Designing a nanobody against a helix-turn-helix DNA binding domain protein

The target is a helix-turn-helix DNA binding domain protein, or possibly one domain of it, with this sequence: MTSLPTHITTEQRRTALRALGLPPALVQTVTVHQGDGVTAALYVLDREGRRIQHGDRTLTADVSIPAAEEVNTS

Its site spans helices, strands and loops, combining hydrophobic patches with several arginines.

The binder is a 125-residue nanobody that starts as: EVQLVESGGRLVRTGGSLRLSCAASGYTDSITLMGWFRQAPGKEREVVAAIYWNFGSTWYADSVKGRFTISRDNAKNTVYLQMNSLKPEDTAVYYCARYDVGVDDDSLDGARRYWGQGTQVTVSS

Modelled complex:
Amino acid sequence: MTSLPTHITTEQRRTALRALGLPPALVQTVTVHQGDGVTAALYVLDREGRRIQHGDRTLTADVSIPAAEEVNTS
Amino acid sequence: EVQLVESGGRLVRTGGSLRLSCAASGYTDSITLMGWFRQAPGKEREVVAAIYWNFGSTWYADSVKGRFTISRDNAKNTVYLQMNSLKPEDTAVYYCARYDVGVDDDSLDGARRYWGQGTQVTVSS
């Protein structure tokens, strides 16, 4: 078993995003809420498919991806 | 091949309402972002509203928040833009756009991009 990492590689980050079904190129941020799901800020694109800057901010849409239902009511 | 067909643009009075449609031919299994752009004469094209198809999450420009609503019909691969409380400043050609981004795409350069031909919206005083 390895110790806690001191650094995370680009490929580690991309692999984690792909595992969540998120194309890495679209994701500004992602938050995993254990037991509840995932939220993310995904880029809004201009006509040329590029990120859009307004001042010092890059435009994003907030997405919420709920956790799969694991336990039904009895 | 994906093709986008906009419809619904017409002349309306200030304060009126209008719904634009953008039908796409073809299926997608990727992450799909759809949006509406507009361009008024002599002005640069601006993004008005966008929707992440897979999640239903939306984004709106400040100039249209509270007045415009973007929505989708999954069965028809169609995006709608409901425009309420229209102002003369909303007069423009409105374009539908679609971006298909694969999970394996490491950059946005790999995304497939599609645009419609535009539909004219004119808001009279």
């Amino acid at each position: 078993m390895t110790s806690l990492p001191t650094h995370i590689t680009t490929e580690q980050r991309r692999t984690a995003l792909r595992a969540l079904g998120l194309p890495p190129a679209l994701v500004q941020t992602v938050t995993v809420h254990q037991g509840d799901g995932v939220t993310a800020a995904l880029y809004v694109l201009d006509r040329e498919g590029r990120r859009i800057q307004h001042g010092d901010r890059t435009l994003t849409a907030d997405v919420s991806i709920p956790a799969a239902e694991e336990v039904n009511t009895s | 091949e994906v093709q986008l067909v906009e419809s619904g643009g017409r002349l309306v009075r200030t304060g009126g309402s209008l719904r634009l449609s953008c039908a796409a031919s073809g299926y997608t299994d990727s992450i799909t972002l759809m949006g509406w752009f507009r361009q008024a004469p002599g002005k640069e094209r601006e993004v008005v509203a966008a929707i992440y198809w897979n999640f239903g999450s939306t984004w709106y420009a400040d100039s249209v928040k509270g007045r415009f609503t973007i929505s989708r019909d999954n069965a028809k691969n169609t995006v709608y833009l409901q425009m309420n409380s229209l102002k003369p400043e909303d007069t423009a050609v409105y374009y539908c756009a679609r971006y298909d981004v694969g999970v394996d795409d490491d950059s946005l350069d790999g995304a497939r991009r599609y645009w419609g031909q535009g539909t004219q919206v004119t808001v009279s005083s």

Residues are numbered sequentially along each chain, not by an antibody scheme, and CDR1 to CDR3 are the binder's variable loops. All structures and binding outcomes here are computational estimates, and none has been measured. Each variant is made from the running best, initially the starting design, and its substitutions are kept only if it does better.

1. Do L33V and S57H together sacrifice binding strength? No, predicted strength is preserved, and the starting design stays. In CDR1, the smaller valine touches target L26 instead of L45. In CDR2, histidine still rests against target V63, but the backbone hydrogen bond moves from target D62 to S64. Binder I31 loses contact with target P23 and L26, with no evident net cost.

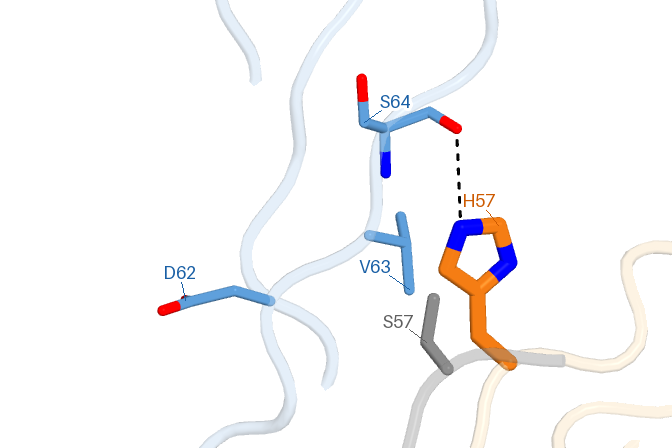
Binder S57H beside target D62, V63 and S64, with the old side chain gray, the new one orange and target residues blue. Throughout, dashed lines are the polar contacts of just the one model drawn; the discussion ignores those that don't recur across predictions.

2. The V101I variant binds better than the running best: agree or disagree? Disagree; it is predicted to be about equal and is not kept. Isoleucine adds one carbon to this CDR3 side chain and covers the same hydrophobic pair, target P23 and L26.

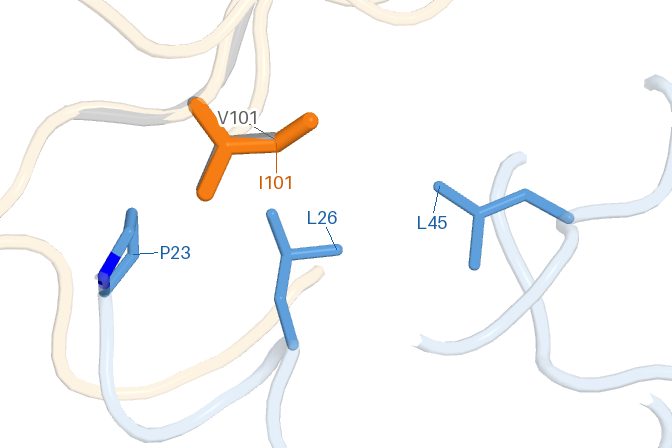
Binder V101I with target P23, L26 and L45.

3. What would you expect from D106E? Expect roughly unchanged binding, so aspartate stays. Both acids form salt bridges from CDR3 to target R14 and R18, which suggests that these long, flexible arginines can accommodate either length.

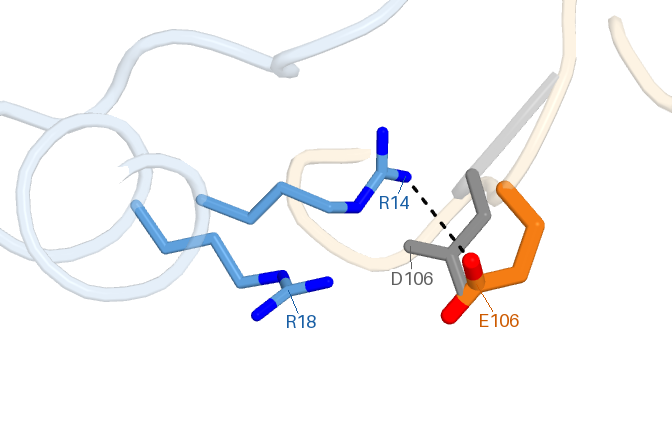
Binder D106E with target R14 and R18.

4. Which word fits binding with Y52W, Y99T and V101I: stronger or weaker? Weaker, by prediction. In CDR2, tryptophan reaches target V63 but gives up tyrosine's contact with target L26 and its hydrogen bond to the Y43 backbone. In CDR3, Y99 lies against target L45, R47 and G49 and bonds to the D46 backbone, whereas threonine only grazes L45. Position 101 keeps its partners, so either lost tyrosine is a plausible cause.

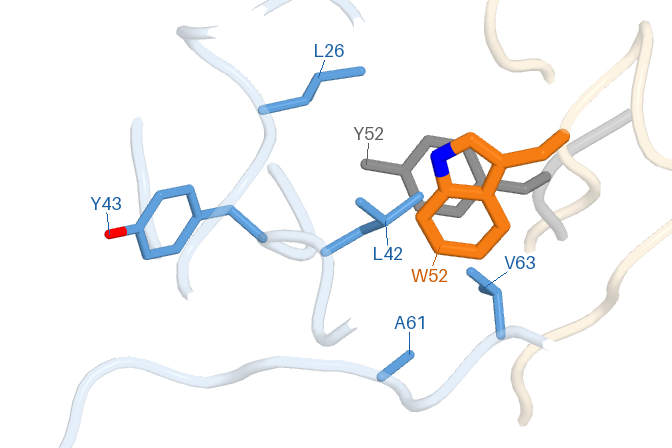
Binder Y52W with target L26, L42, Y43, A61 and V63.

5. Do L33F, F55Y and R113K sacrifice binding strength? No, predicted strength improves, and this becomes the running best. The larger F33 spans target V44 as well as L45. In CDR2, Y55 keeps the hydrophobic contacts with target L42, V63 and I65, while K113 in CDR3 touches target G49 in addition to E48. Broader packing may explain the gain, but this variant cannot apportion the credit.

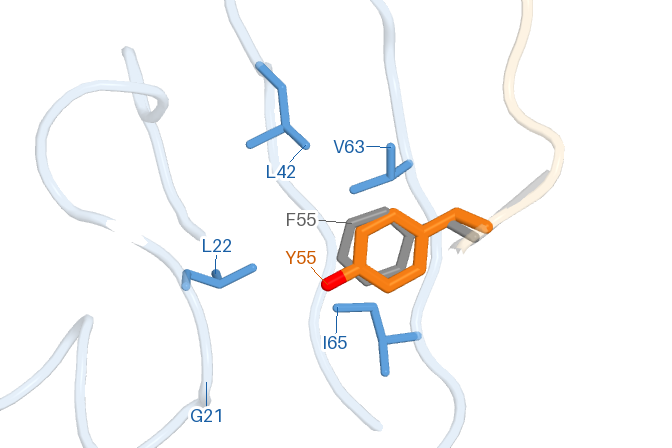
Binder F55Y with target L42, V63 and I65.

6. V103P makes a better binder: agree or disagree? Disagree; it is predicted to bind worse. This CDR3 valine sits against the target loop at G21 and P23, while proline contacts target R18 and makes a backbone hydrogen bond to it. The new bond may not repay the lost packing, or proline's rigid ring may constrain CDR3 unfavorably.

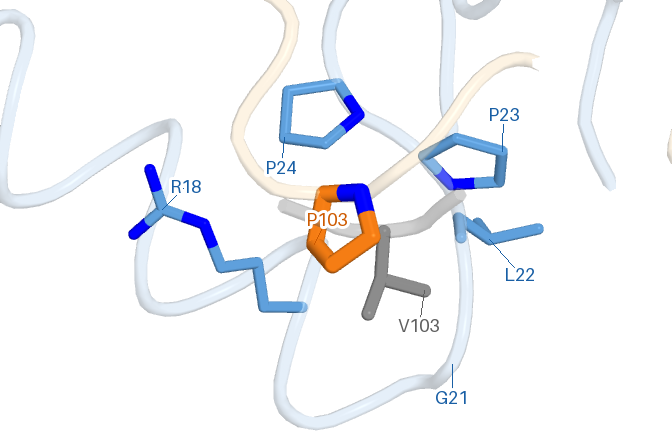
Binder V103P with target R18, G21 and P23.

7. What would you expect if the binder carried L108W? Expect much weaker binding. Leucine in CDR3 nestles against the target helix at A25 and L26, but tryptophan only brushes A25 and G49. The double ring is probably too bulky to settle there, and a regained salt bridge between binder D106 and target R14 does not compensate.

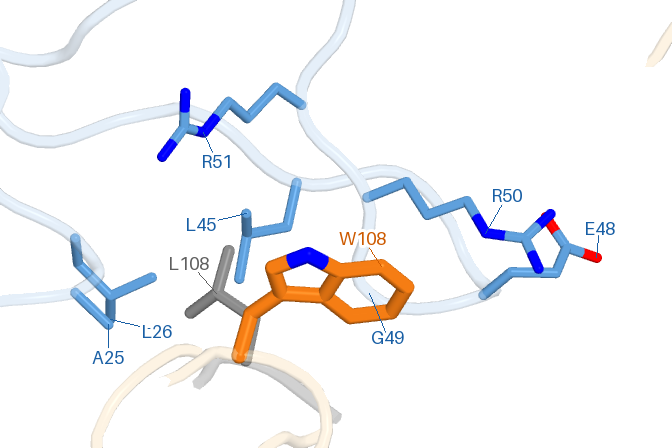
Binder L108W with target A25, L26 and G49.

8. Is binding stronger or weaker with I31M, G102L and V103E? Weaker, as modelled. Methionine keeps the CDR1 contacts with target P23 and L26, and position 102 in CDR3 still hardly meets P23. Glutamate loses valine's packing against target G21 and P23 and forms no salt bridge with nearby R18. A charge on this nonpolar patch is a likely cost, though it is not tested alone.

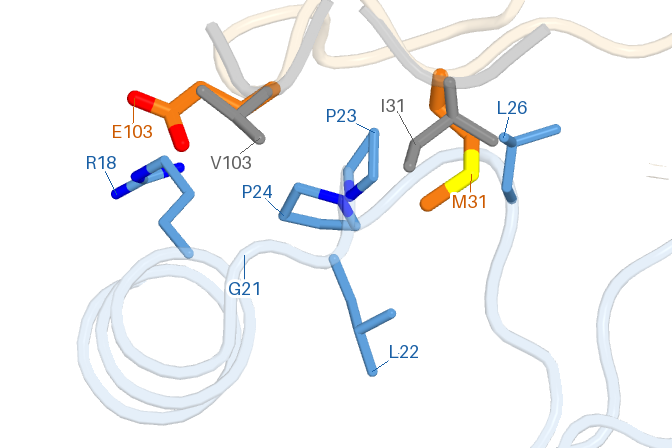
Binder V103E and I31M with target R18, G21, P23, P24 and L26.

9. Do S107Y, L108M and K113Q cost binding strength? Yes, the predicted loss is large. In CDR3, Y107 gains packing and a hydrogen bond with target R14, and M108 trades target L26 for L45. Q113 bonds to the target G49 backbone but removes a positive charge beside E48. Binder I31 also leaves target P23 and L26, and binder F33 leaves target V44. The new bonds seem to come with a poorer overall fit.

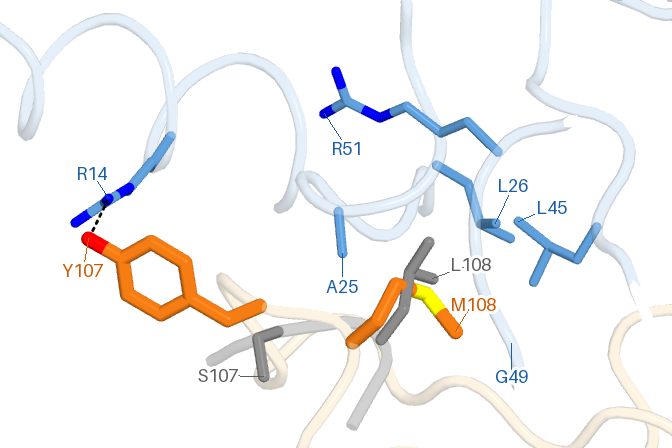
Binder L108M and S107Y with target R14, A25, L26 and L45.

10. S57M with Y99K beats the running best: agree or disagree? Disagree; predicted binding is far worse. The original serine and tyrosine both hydrogen-bond to the target backbone, the first at D62 and the second at D46 and R47. The variant cannot be placed reliably on the target, so its contacts are unknown and the cause remains uncertain.

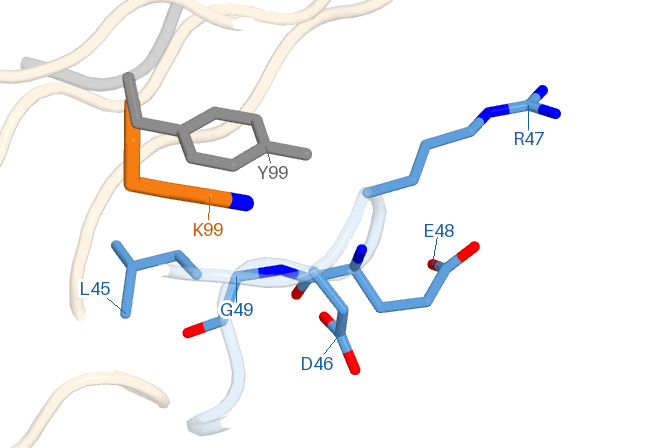
Binder Y99K with target L45, D46, R47, E48 and G49.

11. What would you expect from V101I on the present running best? Expect stronger binding, so the substitution is carried forward. Isoleucine again touches target P23 and L26, so its partners do not explain the gain. Binder R45 no longer sits close to the like-charged target R47, which may help, although binder V47 loses its packing. A substitution that is neutral in the starting design can evidently matter in another background.

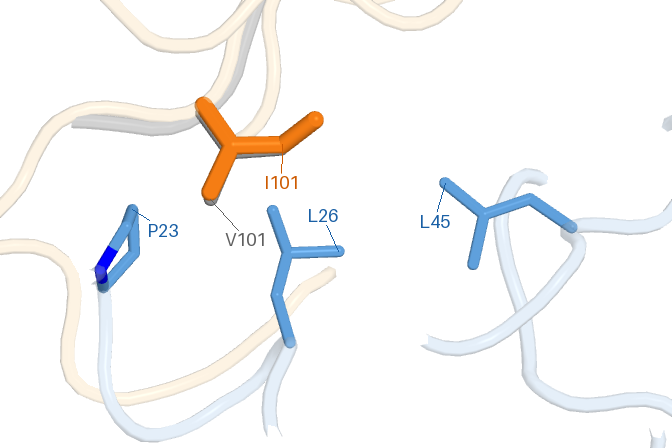
Binder V101I with target P23, L26 and L45.

12. Which word suits binding after F33L: stronger or weaker? Weaker, by prediction. Leucine retains target L45 but no longer reaches V44. Binder Y99 also loses its hydrogen bond to the target R47 backbone, and binder R45 is again near that arginine. This reversal isolates position 33 and favors phenylalanine over leucine here.

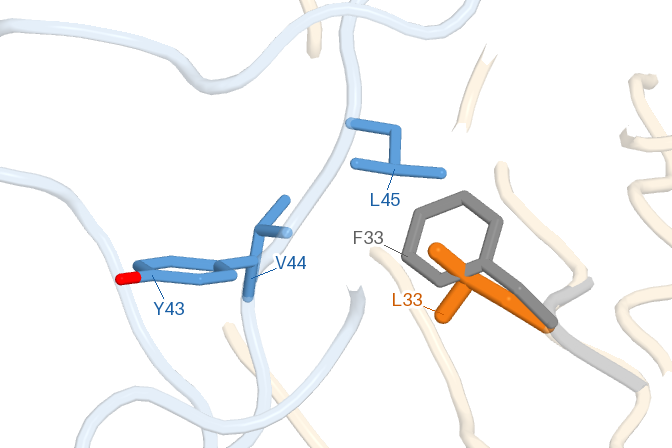
Binder F33L with target Y43, V44 and L45.

13. Does Y99V sacrifice binding strength? Yes, predicted strength falls. Valine still touches target L45 and G49, but the hydrogen bonds to the backbone of D46 and R47 disappear. With no other substitution present, this suggests that hydrophobic contact alone cannot replace tyrosine's reach and hydrogen bonding at this target loop.

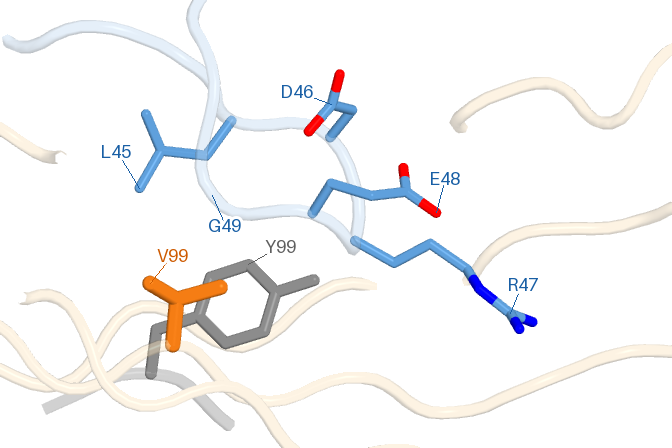
Binder Y99V with target L45, D46, R47, E48 and G49.

14. F33V, Y55V and S57T together make a better binder: agree or disagree? Disagree; the prediction is about equal, and the running best stays. V33 merely skims target L26, while V55 and T57 keep only target V63. Binder F37 gains target L45 and binder R45 forms a salt bridge with target E48, which may offset some losses. The contacts do not fully explain the tie, but rings at 33 and 55 appear dispensable in this combination.

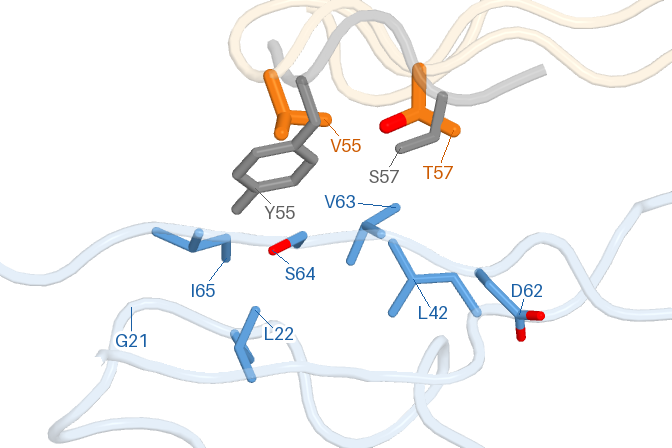
Binder Y55V and S57T with target L42, D62, V63 and I65.

15. What would you expect from S57G with G102K? Expect stronger binding, making this the new running best. Glycine gives up serine's bond to the target D62 backbone, and K102, like the glycine it replaces, only grazes target P23. Neither site directly explains the gain. Binder Y52 now reaches target V63 and binder W59 reaches target A61, so removing a side chain may let its neighbors settle closer. Neither substitution is tested alone.

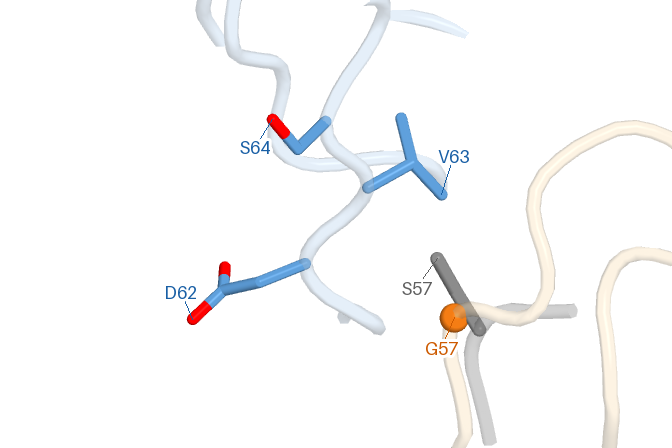
Binder S57G with target D62, V63 and S64.

16. Is binding stronger or weaker with D106E in this background? Neither; it is predicted to be about equal, and aspartate stays. Glutamate keeps the salt bridge and backbone hydrogen bond with target R14 but loses the bridge to R18. That second bridge seems to add little here.

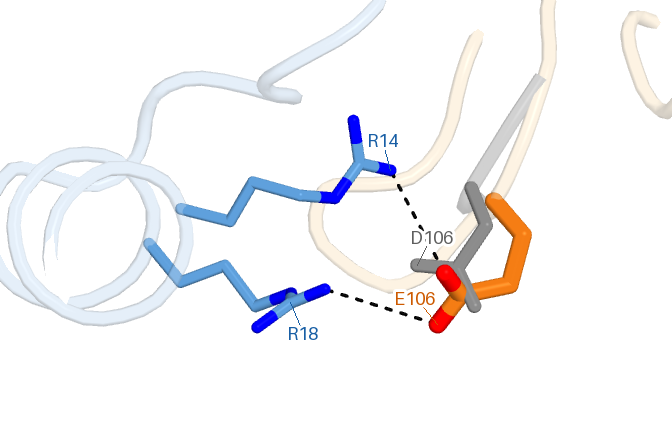
Binder D106E with target R14 and R18.

17. Do Y55M and S107Y sacrifice binding strength? Yes, modelled binding weakens. Methionine keeps tyrosine's contacts with target V63 and I65. Y107 adds bulk while scarcely touching target R14 and A25, and its binder neighbor D106 loses the backbone hydrogen bond to R14. Both variants containing S107Y fare worse, which casts suspicion on it without isolating it.

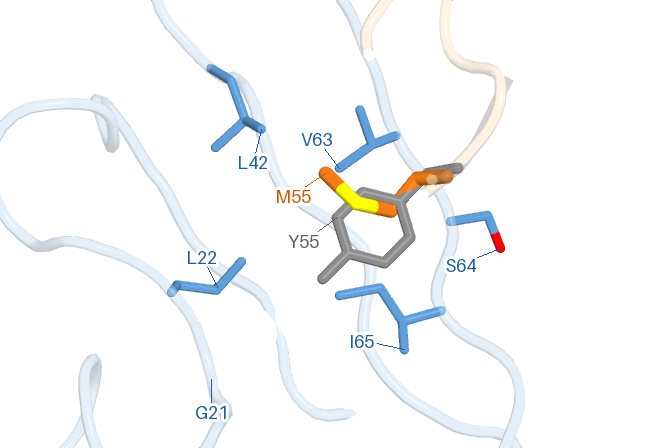
Binder Y55M with target L42, V63 and I65.

18. T28S improves on the running best: agree or disagree? Disagree; predicted binding is about equal, and threonine stays. Neither side chain at this CDR1 position makes a lasting target contact, so removing a methyl group probably goes unnoticed at the interface.

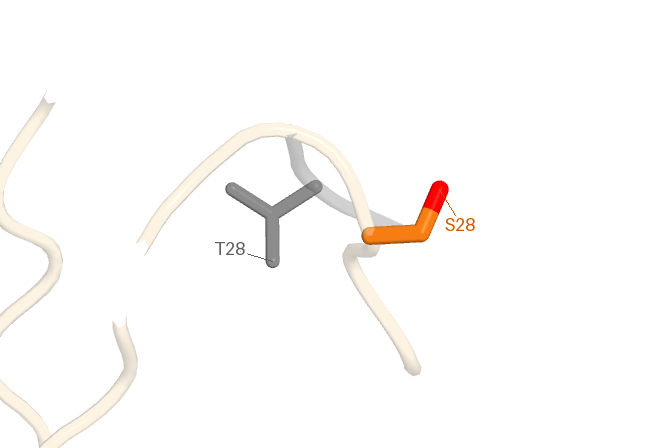
Binder T28S, with no target residue close enough to be drawn.

The overall best is variant 15, which carries L33F, F55Y, S57G, V101I, G102K and R113K. It is predicted to bind far better than the starting design, with a confidently modelled interface. Its sequence is: EVQLVESGGRLVRTGGSLRLSCAASGYTDSITFMGWFRQAPGKEREVVAAIYWNYGGTWYADSVKGRFTISRDNAKNTVYLQMNSLKPEDTAVYYCARYDIKVDDDSLDGARKYWGQGTQVTVSS

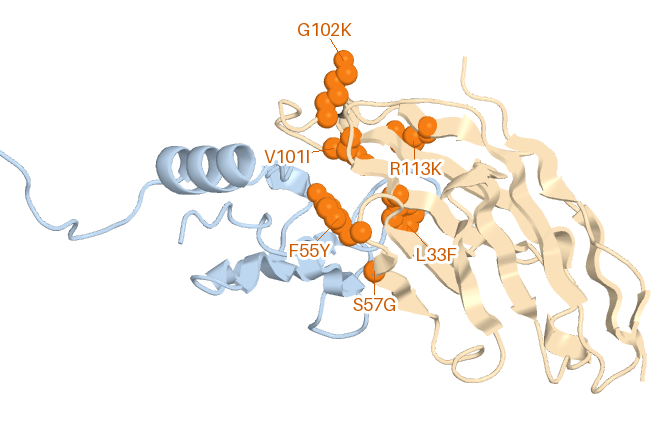
The final complex, with the target pale blue, the binder pale orange and side chains that differ from the start as orange spheres.

Against this target, the predictions favor well-fitted hydrophobic side chains in CDR3. Binder I101, V103 and L108 cover the target surface around G21, P23, A25 and L26. Tyrosine is favored at binder position 99, where it both packs against the target loop from L45 to G49 and bonds to its backbone. At binder position 106, either acid suits the target's R14 and R18.

Binder F33, Y52, Y55 and W59 lay aromatic rings across the target's hydrophobic strands and adjoining loops. Phenylalanine is favored over leucine at 33, although valines at 33 and 55 are tolerated alongside T57. Binder G57 and K102 are favored as a pair, and K113 arrives within a favorable group, so their separate contributions are unknown.

The predictions argue most directly against tryptophan at binder position 108, proline at 103 and replacing Y99. Glutamate at 103, tyrosine at 107, methionine at 108 and tryptophan at 52 also deserve caution, though they appear only in combinations.